An arginine stood out on the target, a thioredoxin domain-containing protein from Salinibacter. It sat on a helix near an exposed strand edge, offering a binder both a positive charge and a long stem to lean against. The binder was a 63-residue minibinder. All structures here were predicted, and every change in binding was computed from them rather than measured.

Target sequence: MLSRPASRVAETMISDCLTWLAVLFVVGGLGAETVERAAGQQPAWHDFEEALAVADSTGRFVMVAVYAPWCGWCHKMKDDVYSSTEVRQCLAKNFVTTRLNRDDTDTVYQYQGRRLTPRKLAATFRAEGVPTTVLLSPRGGYVMHLSGFIGPTRLRSLLAYVSTRAYRSVPYEEFRPGAMNCNDRLRRRPD

Starting binder: MDDREYLYYVDDGKSIFFAAFKRDGKYYIKVGKDVREKTLEELEKLKEKYKKMPGVNIIYFGR

Computed backbone of the complex, before any changes:
């Protein structure tokens, strides 16, 4: 509750104004979320647990790129699709991005009360092969996934289908990719 | 919305070839407006066939 003190009194600040300005100046940069390669041609890849935490705190969806180091089509996804301007713009506004190496059986992540390796996480998301793109809700719940290489225009359309929340009310086949864009802001919704 | 649980869509970027869904314990394929009952085994065979087809994506939705 902001308690919005309806009083717009221009008072001698004890720091009310300065605190607001300092907060906007110091913290308004959102720097903590973009400390890494936000400026490159790649989206900002987060560690998996970090991505879940950031998504939960910001209300953004999660895109998980399931890959394997030997996978040529996975390299092509990274170099030609996730890096494209239209995909990066959609991801930056509406998603937190992360990757899972499907062949990793050593790293352990927490996911919904379970301790899982990336290999087991991929299986949990039913990512049977690579490349696979998985979309999760802000709370980390499975929404959808797609198998195989997909071009940037079509991936952007699927991202929009999720980020606009059309997937909750419109079957995929009725979705009109050209009529929706990813720049729609997440609406605040009571739970 | 009807009570269909969509299992997957097969999509070639130009059109949706078909959707597979479950309702009331039975399985179906939808091609355009045509709906026909299938067995789960038939739906799995179709999925495996199209997984191997270049230019086709399988989109899984609504676990």
């Amino acid at each position: 509750m902001l308690s919005r003190p309806a009083s717009r009194v221009a008072e001698t600040m004890i720091s009310d104004c300065l605190t607001w300005l300092a907060v906007l100046f110091v913290v308004g940069g959102l720097g903590a979320e973009t400390v890494e390669r936000a400026a490159g041609q790649q989206p900002a890849w987060h560690d998996f647990e970090e991505a879940l935490a950031v998504a939960d705190s910001t209300g953004r969806f999660v895109m998980v790129a399931v890959y394997a180091p030997w996978c040529g089509w996975c390299h092509k996804m990274k170099d030609d699709v996730y890096s494209s301007t239209e995909v990066r713009q959609c991801l930056a506004k509406n998603f937190v991005t992360t990757r899972l190496n499907r062949d990793d059986t050593d790293t352990v992540y927490q996911y919904q009360g379970r301790r899982l390796t990336p290999r087991k996480l991929a299986a949990t998301f039913r990512a049977e092969g690579v490349p696979t793109t998985v979309l999760l809700s802000p709370r980390g719940g499975y929404v959808m996934h797609l198998s195989g290489f997909i071009g940037p225009t079509r991936l952007r359309s699927l991202l929009a289908y999720v980020s606009t929340r059309a997937y909750r009310s419109v079957p995929y086949e009725e979705f009109r990719p050209g009529a929706m864009n990813c720049n729609d802001r997440l609406r605040r919704r009571p739970d | 919305m009807d009570d269909r649980e969509y299992l997957y869509y097969v999509d070639d970027g130009k059109s949706i070839f078909f959707a597979a869904f479950k309702r009331d314990g039975k399985y179906y394929i939808k091609v355009g407006k045509d709906v026909r009952e299938k067995t789960l085994e038939e739906l799995e065979k179709l999925k495996e066939k199209y997984k191997k087809m270049p230019g086709v994506n399988i989109i899984y939705f609504g676990r």

The binder's fifth strand paired with the target strand running from Val143 to Ser147, and binder Asp11 formed a salt bridge with the arginine, Arg154. Each mutant was made from the best design so far, called the reference.

## Gly13Glu

With Gly13Glu introduced into a binder loop, predicted binding improved. Glycine had only grazed target Arg154, whereas glutamate lay against it and made a backbone hydrogen bond to target Arg176. Binder Asp11 and Asp12 also engaged Arg176, suggesting that the whole loop sat better against this basic patch. The mutant became the reference.

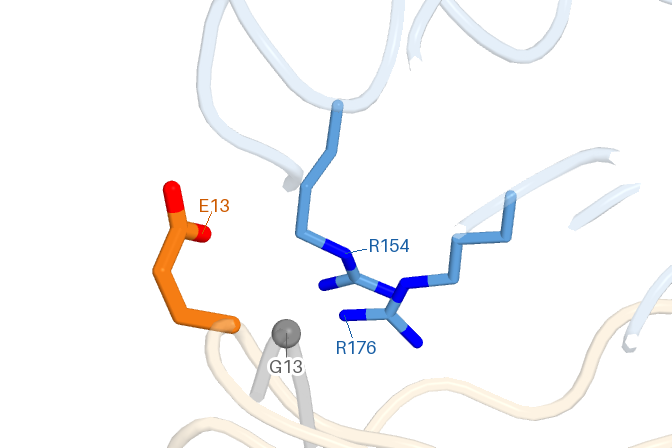
Gly13Glu beside target Arg154 and Arg176, with the old side chain gray, the new one orange and target residues blue. Only one of the repeated predictions is pictured each time, with dashes for its possible hydrogen bonds; the discussion ignores those that don't recur across predictions.

## Asp11Leu and Asp12Asn

It seemed that Asp11Leu, on the first strand, and Asp12Asn, in the adjoining loop, together left modelled affinity higher. Position 11 traded salt bridges with target Arg154 and Arg176 for packing against Arg154 and Tyr172. Binder Asn12 kept the backbone hydrogen bond to Arg154 but dropped the one to Arg176. Nonpolar contact may have compensated for the lost charge pairing, though neither substitution could be credited alone. Both were carried forward.

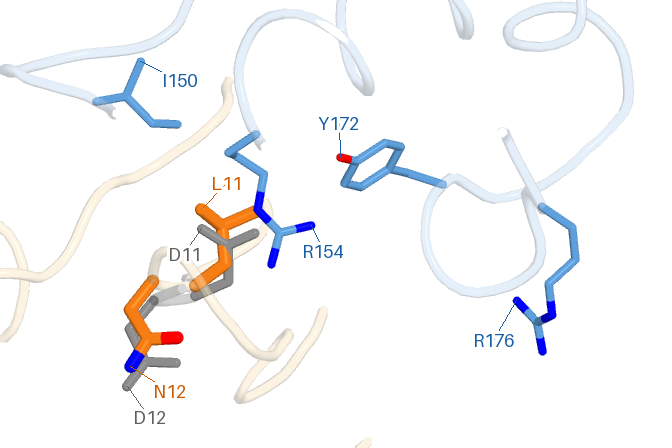
Asp11Leu and Asp12Asn with target Ile150, Arg154, Tyr172 and Arg176.

## Asn12Met

Computed affinity following Asn12Met turned out lower. The backbone hydrogen bond to target Arg154 disappeared, and methionine found no lasting partner. Binder Glu13 also lost its hydrogen bond to target Gly151, so the longer side chain may have unsettled the loop. The reference kept Asn12.

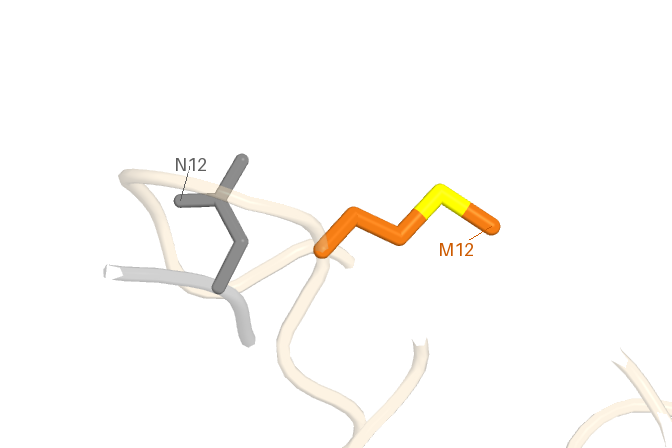
Asn12Met, with no target residue near enough to be drawn.

## Ser15Asp

The likely effect of Ser15Asp was that binding got neither stronger nor weaker. Both residues at this loop position only brushed target Arg154, and the added negative charge formed no salt bridge. Serine was retained.

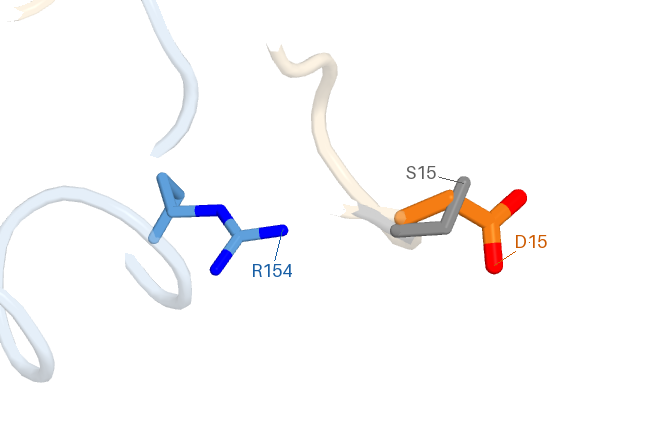
Ser15Asp near target Arg154.

## Ile59Lys

Once Ile59Lys was made, binding was expected to be far poorer. From the fifth strand, isoleucine had nestled among target Met144, Leu146, Leu158 and Tyr172. The mutant could not be placed reliably on the target, so its contacts were unknown, but burying a charge in that hydrophobic pocket would plausibly be costly. The reference stood.

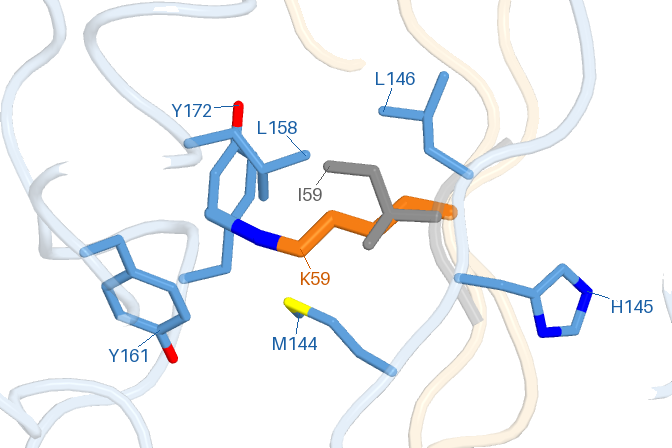
Ile59Lys with target Met144, Leu146, Leu158, Tyr172 and their neighbors.

## Glu13Met and Ile16Leu

What the loop substitutions Glu13Met and Ile16Leu did, basically, was reduce predicted binding sharply. Methionine gave up glutamate's packing and hydrogen bond with target Gly151, making a backbone hydrogen bond to Arg154 instead. Leucine stayed against target Glu173 but lost Tyr172, as did binder Leu11. Either substitution could have driven the drop, and neither was kept.

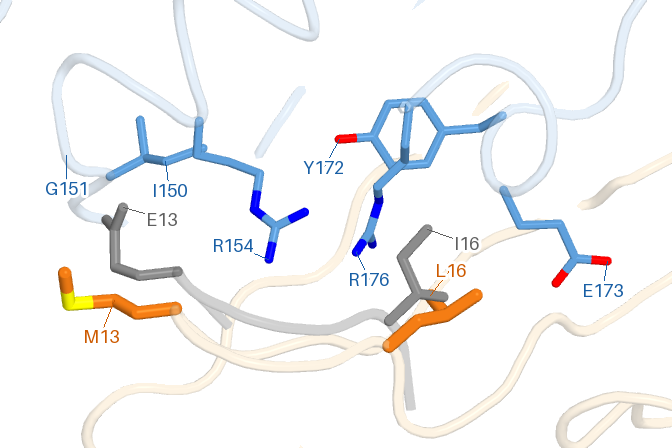
Glu13Met and Ile16Leu among target residues including Gly151, Arg154, Tyr172 and Glu173.

## Asn57Gly

When Asn57Gly was introduced into the fifth strand, modelled binding stayed about the same. Asparagine had rested on target Leu146 and Ile150 and hydrogen bonded to the backbone of Ser147 and Phe149, while glycine hardly reached the surface. A new backbone pairing between binder Gly62 and target Val143 may have offset the loss. The reference was unchanged.

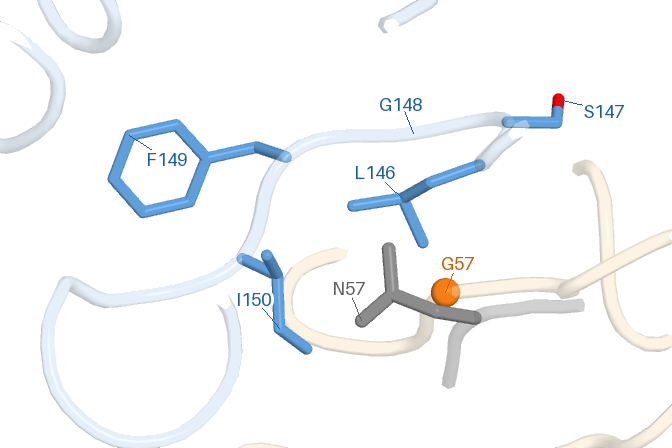
Asn57Gly alongside target Leu146 through Ile150.

## Gly62Tyr

Gly62Tyr appeared to leave computed affinity where it was. In the binder's terminal loop, glycine had skimmed target Arg126, Tyr142 and Val143. Tyrosine made a backbone hydrogen bond to Tyr142, but its ring found no steady packing, which may be why it added little. It was not adopted.

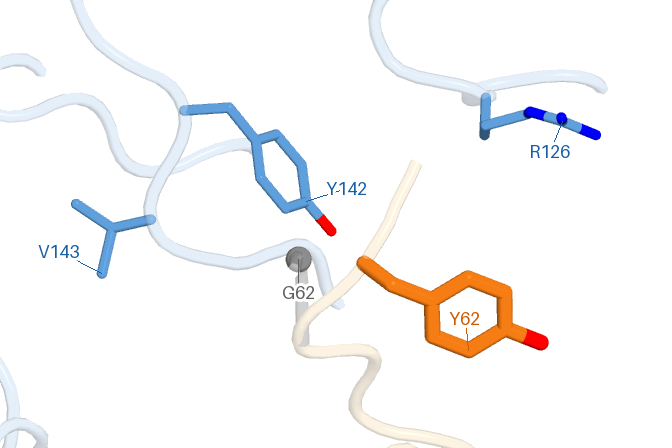
Gly62Tyr with target Arg126, Tyr142 and Val143.

## Gly62Glu

Predicted affinity after Gly62Glu came out essentially unchanged. Glutamate made only glancing contact with target Tyr142, and binder Leu11 slipped off target Arg154 without evident cost. With an aromatic and an acid both tolerated, the side chain at 62 seemed to matter little. Glycine stayed.

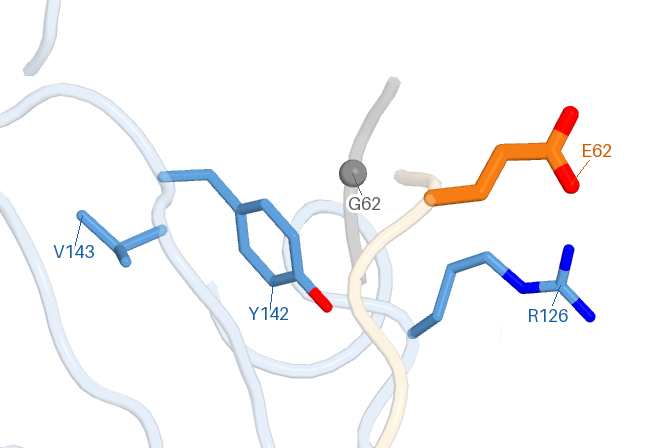
Gly62Glu near target Arg126, Tyr142 and Val143.

## Asn12Asp and Asn57Gln

The expected effect of Asn12Asp with Asn57Gln was weaker binding. Binder Asp12 preserved the backbone hydrogen bond to target Arg154. Binder Gln57 still bonded to target Phe149 but lost asparagine's contacts with Leu146, Ser147 and Ile150. Since glycine had shed those contacts harmlessly, their loss was an incomplete explanation. Glutamine's extra length or the charge at 12 might have been responsible, and both substitutions were dropped.

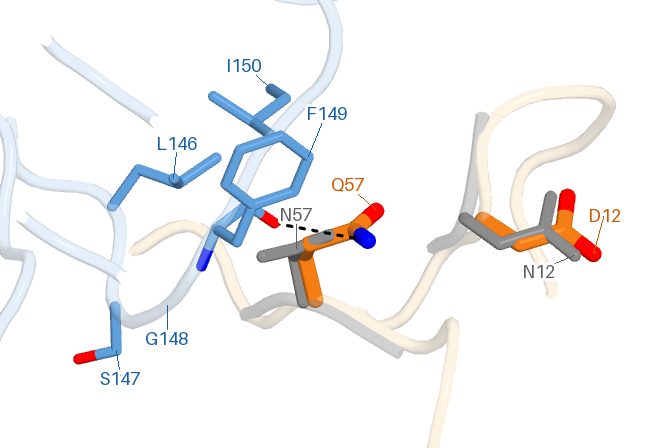
The Asn57Gln and Asn12Asp mutant, with target Leu146 through Ile150.

## Tyr9Leu

With Tyr9Leu made on the first strand, binding was predicted to be comparable. Leucine still lay against target Tyr172 and Glu173, though it could not make tyrosine's hydrogen bonds to them. Covering this surface apparently mattered more than the hydroxyl did. The reference retained Tyr9.

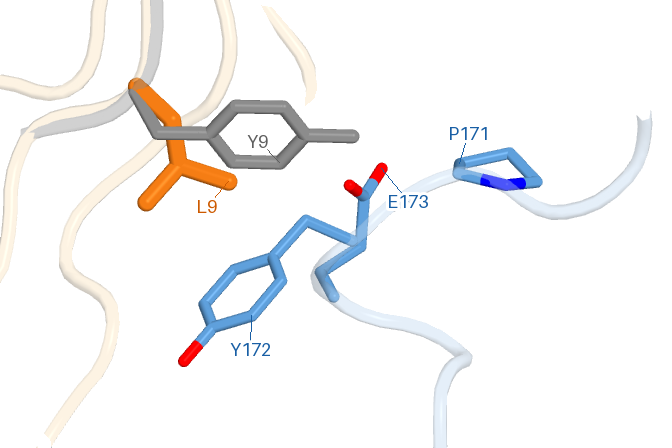
Tyr9Leu beside target Pro171, Tyr172 and Glu173.

## Glu13Gly

The reversion Glu13Gly cut modelled binding by a large margin. Glutamate's packing and hydrogen bond with target Gly151 gave way to a backbone hydrogen bond to Arg154, while binder Asn12 lost its own bond to that arginine. As in the first mutant, glutamate outperformed glycine, probably by anchoring an otherwise flexible loop. Glu13 remained.

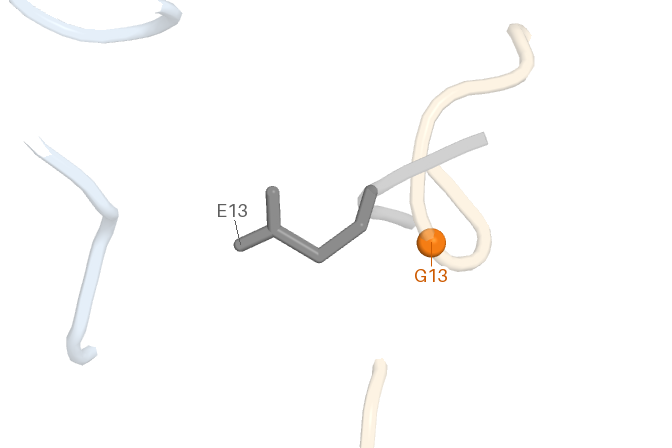
Glu13Gly, with the old binder laid onto the new pose and no target residue close enough to be drawn.

## Lys14Glu

Introducing Lys14Glu kept predicted binding at about the same level. Lysine and glutamate each scarcely met target Arg154, so this loop position was probably too peripheral for a charge reversal to count. The substitution was not carried forward.

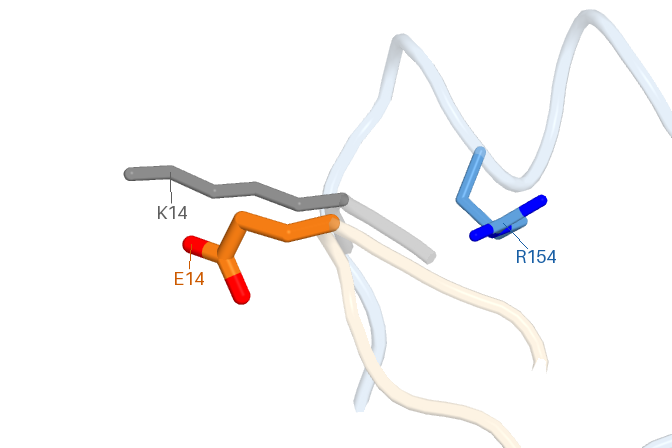
Lys14Glu near target Arg154.

## Ile59Ser

It seemed that Ile59Ser left computed affinity far lower. Serine barely reached target Met144, Leu146 and Leu158 and lost Tyr172, and binder Asn57 and Ile58 lost hydrogen bonds nearby. New polar contacts elsewhere did not compensate. Together with the lysine result, this suggested that the pocket needed hydrophobic bulk. The reference kept Ile59.

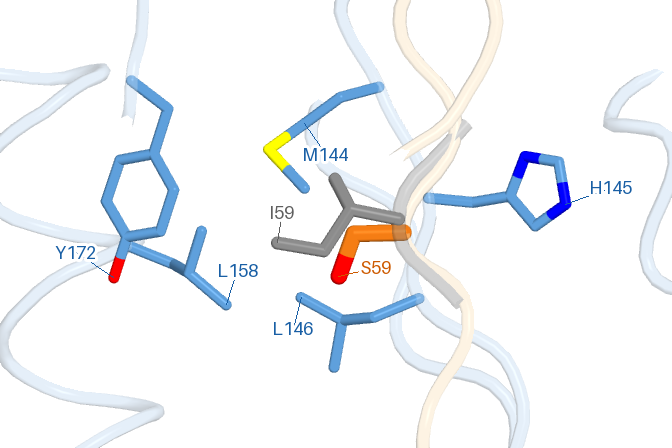
Ile59Ser with target Met144, His145, Leu146, Leu158 and Tyr172.

## Tyr6Gln

Modelled affinity following Tyr6Gln turned out higher. On the first strand, tyrosine had leaned on target Pro171. Glutamine instead hydrogen bonded to target Tyr161 and the backbone of Tyr172. Binder Arg4 took over the Pro171 contact and formed a salt bridge with target Glu173, although binder Leu11 lost touch with Tyr172. The slimmer amide may have satisfied polar groups while making room for Arg4. This mutant became the reference.

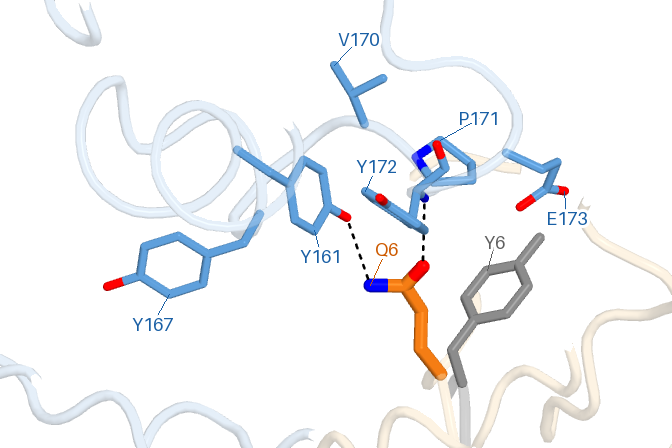
Tyr6Gln among target residues including Tyr161, Pro171, Tyr172 and Glu173.

## Asn12Gln

The predicted effect of Asn12Gln was that binding got weaker. Despite keeping the amide, glutamine lost the backbone hydrogen bond to target Arg154 and held no stable contact. Binder Glu13 again lost its bond to target Gly151. The resemblance to methionine suggested that this loop accommodated long side chains poorly at 12, and asparagine stayed.

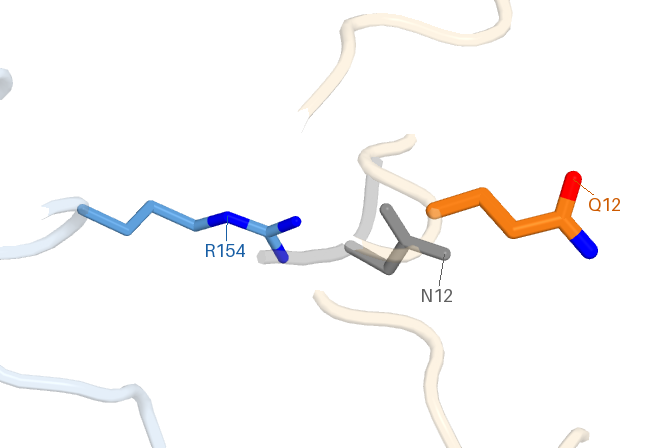
Asn12Gln beside target Arg154.

## Ser15Thr

With Ser15Thr in place, binding was expected to be comparable. Threonine, like serine and aspartate, remained at the fringe of target Arg154, where its extra methyl group apparently had nothing to fill. The reference did not change.

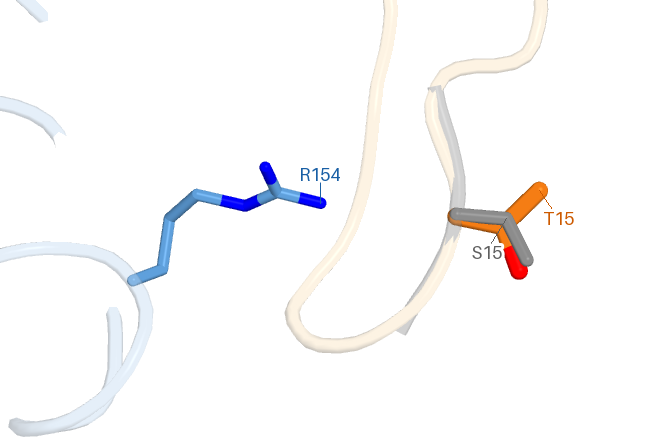
Ser15Thr near target Arg154.

## Leu11Phe

What Leu11Phe did was reduce computed binding. The ring kept leucine's contact with target Arg154 and also reached Leu146 and Ile150, while binder Asn57 came away from Ile150. Crowding was possible, but the contacts did not clearly explain the decline. Leucine was retained.

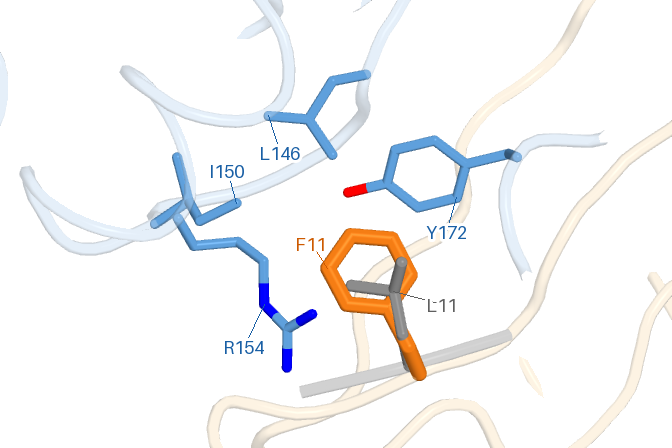
Leu11Phe with target Leu146, Ile150, Arg154 and Tyr172.

## The final design and the target's preferences

The best design was the reference established by Tyr6Gln, which also carried Asp11Leu, Asp12Asn and Gly13Glu. It was predicted to bind far better than the start, with a confidently modelled interface.

Final binder: MDDREQLYYVLNEKSIFFAAFKRDGKYYIKVGKDVREKTLEELEKLKEKYKKMPGVNIIYFGR

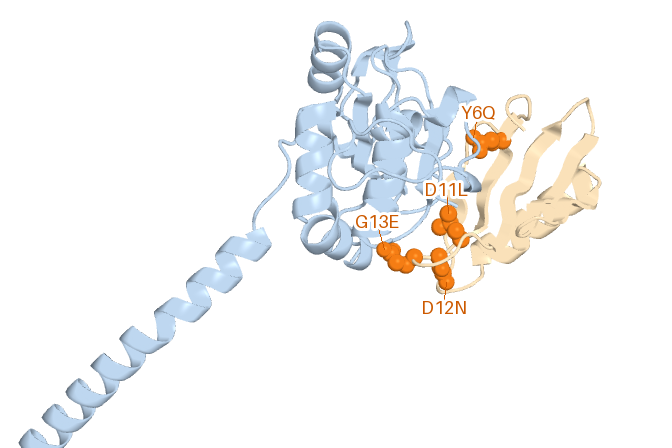
The whole final complex, with the target pale blue, the binder pale orange and side chains that differ from the start as orange spheres.

The predictions favored a binder that paired with the target's strand edge, through the backbones of binder Ile58 and Tyr60, and set hydrophobic Ile59 into the pocket formed by target Met144, Leu146, Leu158 and Tyr172. Around target Gly151 and Arg154, they favored glutamate at binder position 13, a compact asparagine at 12 and leucine over phenylalanine at 11. Near target Tyr161 and Tyr172, they preferred a hydrogen-bonding glutamine at binder position 6, with either tyrosine or leucine supplying packing at 9.

Binder positions 14, 15 and 62 tolerated the substitutions tried, and 57 tolerated glycine. Leucine at 16 and glutamine at 57 appeared only in poorer double mutants, so their own effects remained unresolved. The predictions argued against longer side chains at 12, and most strongly against glycine at 13 or a charged or small polar residue at 59.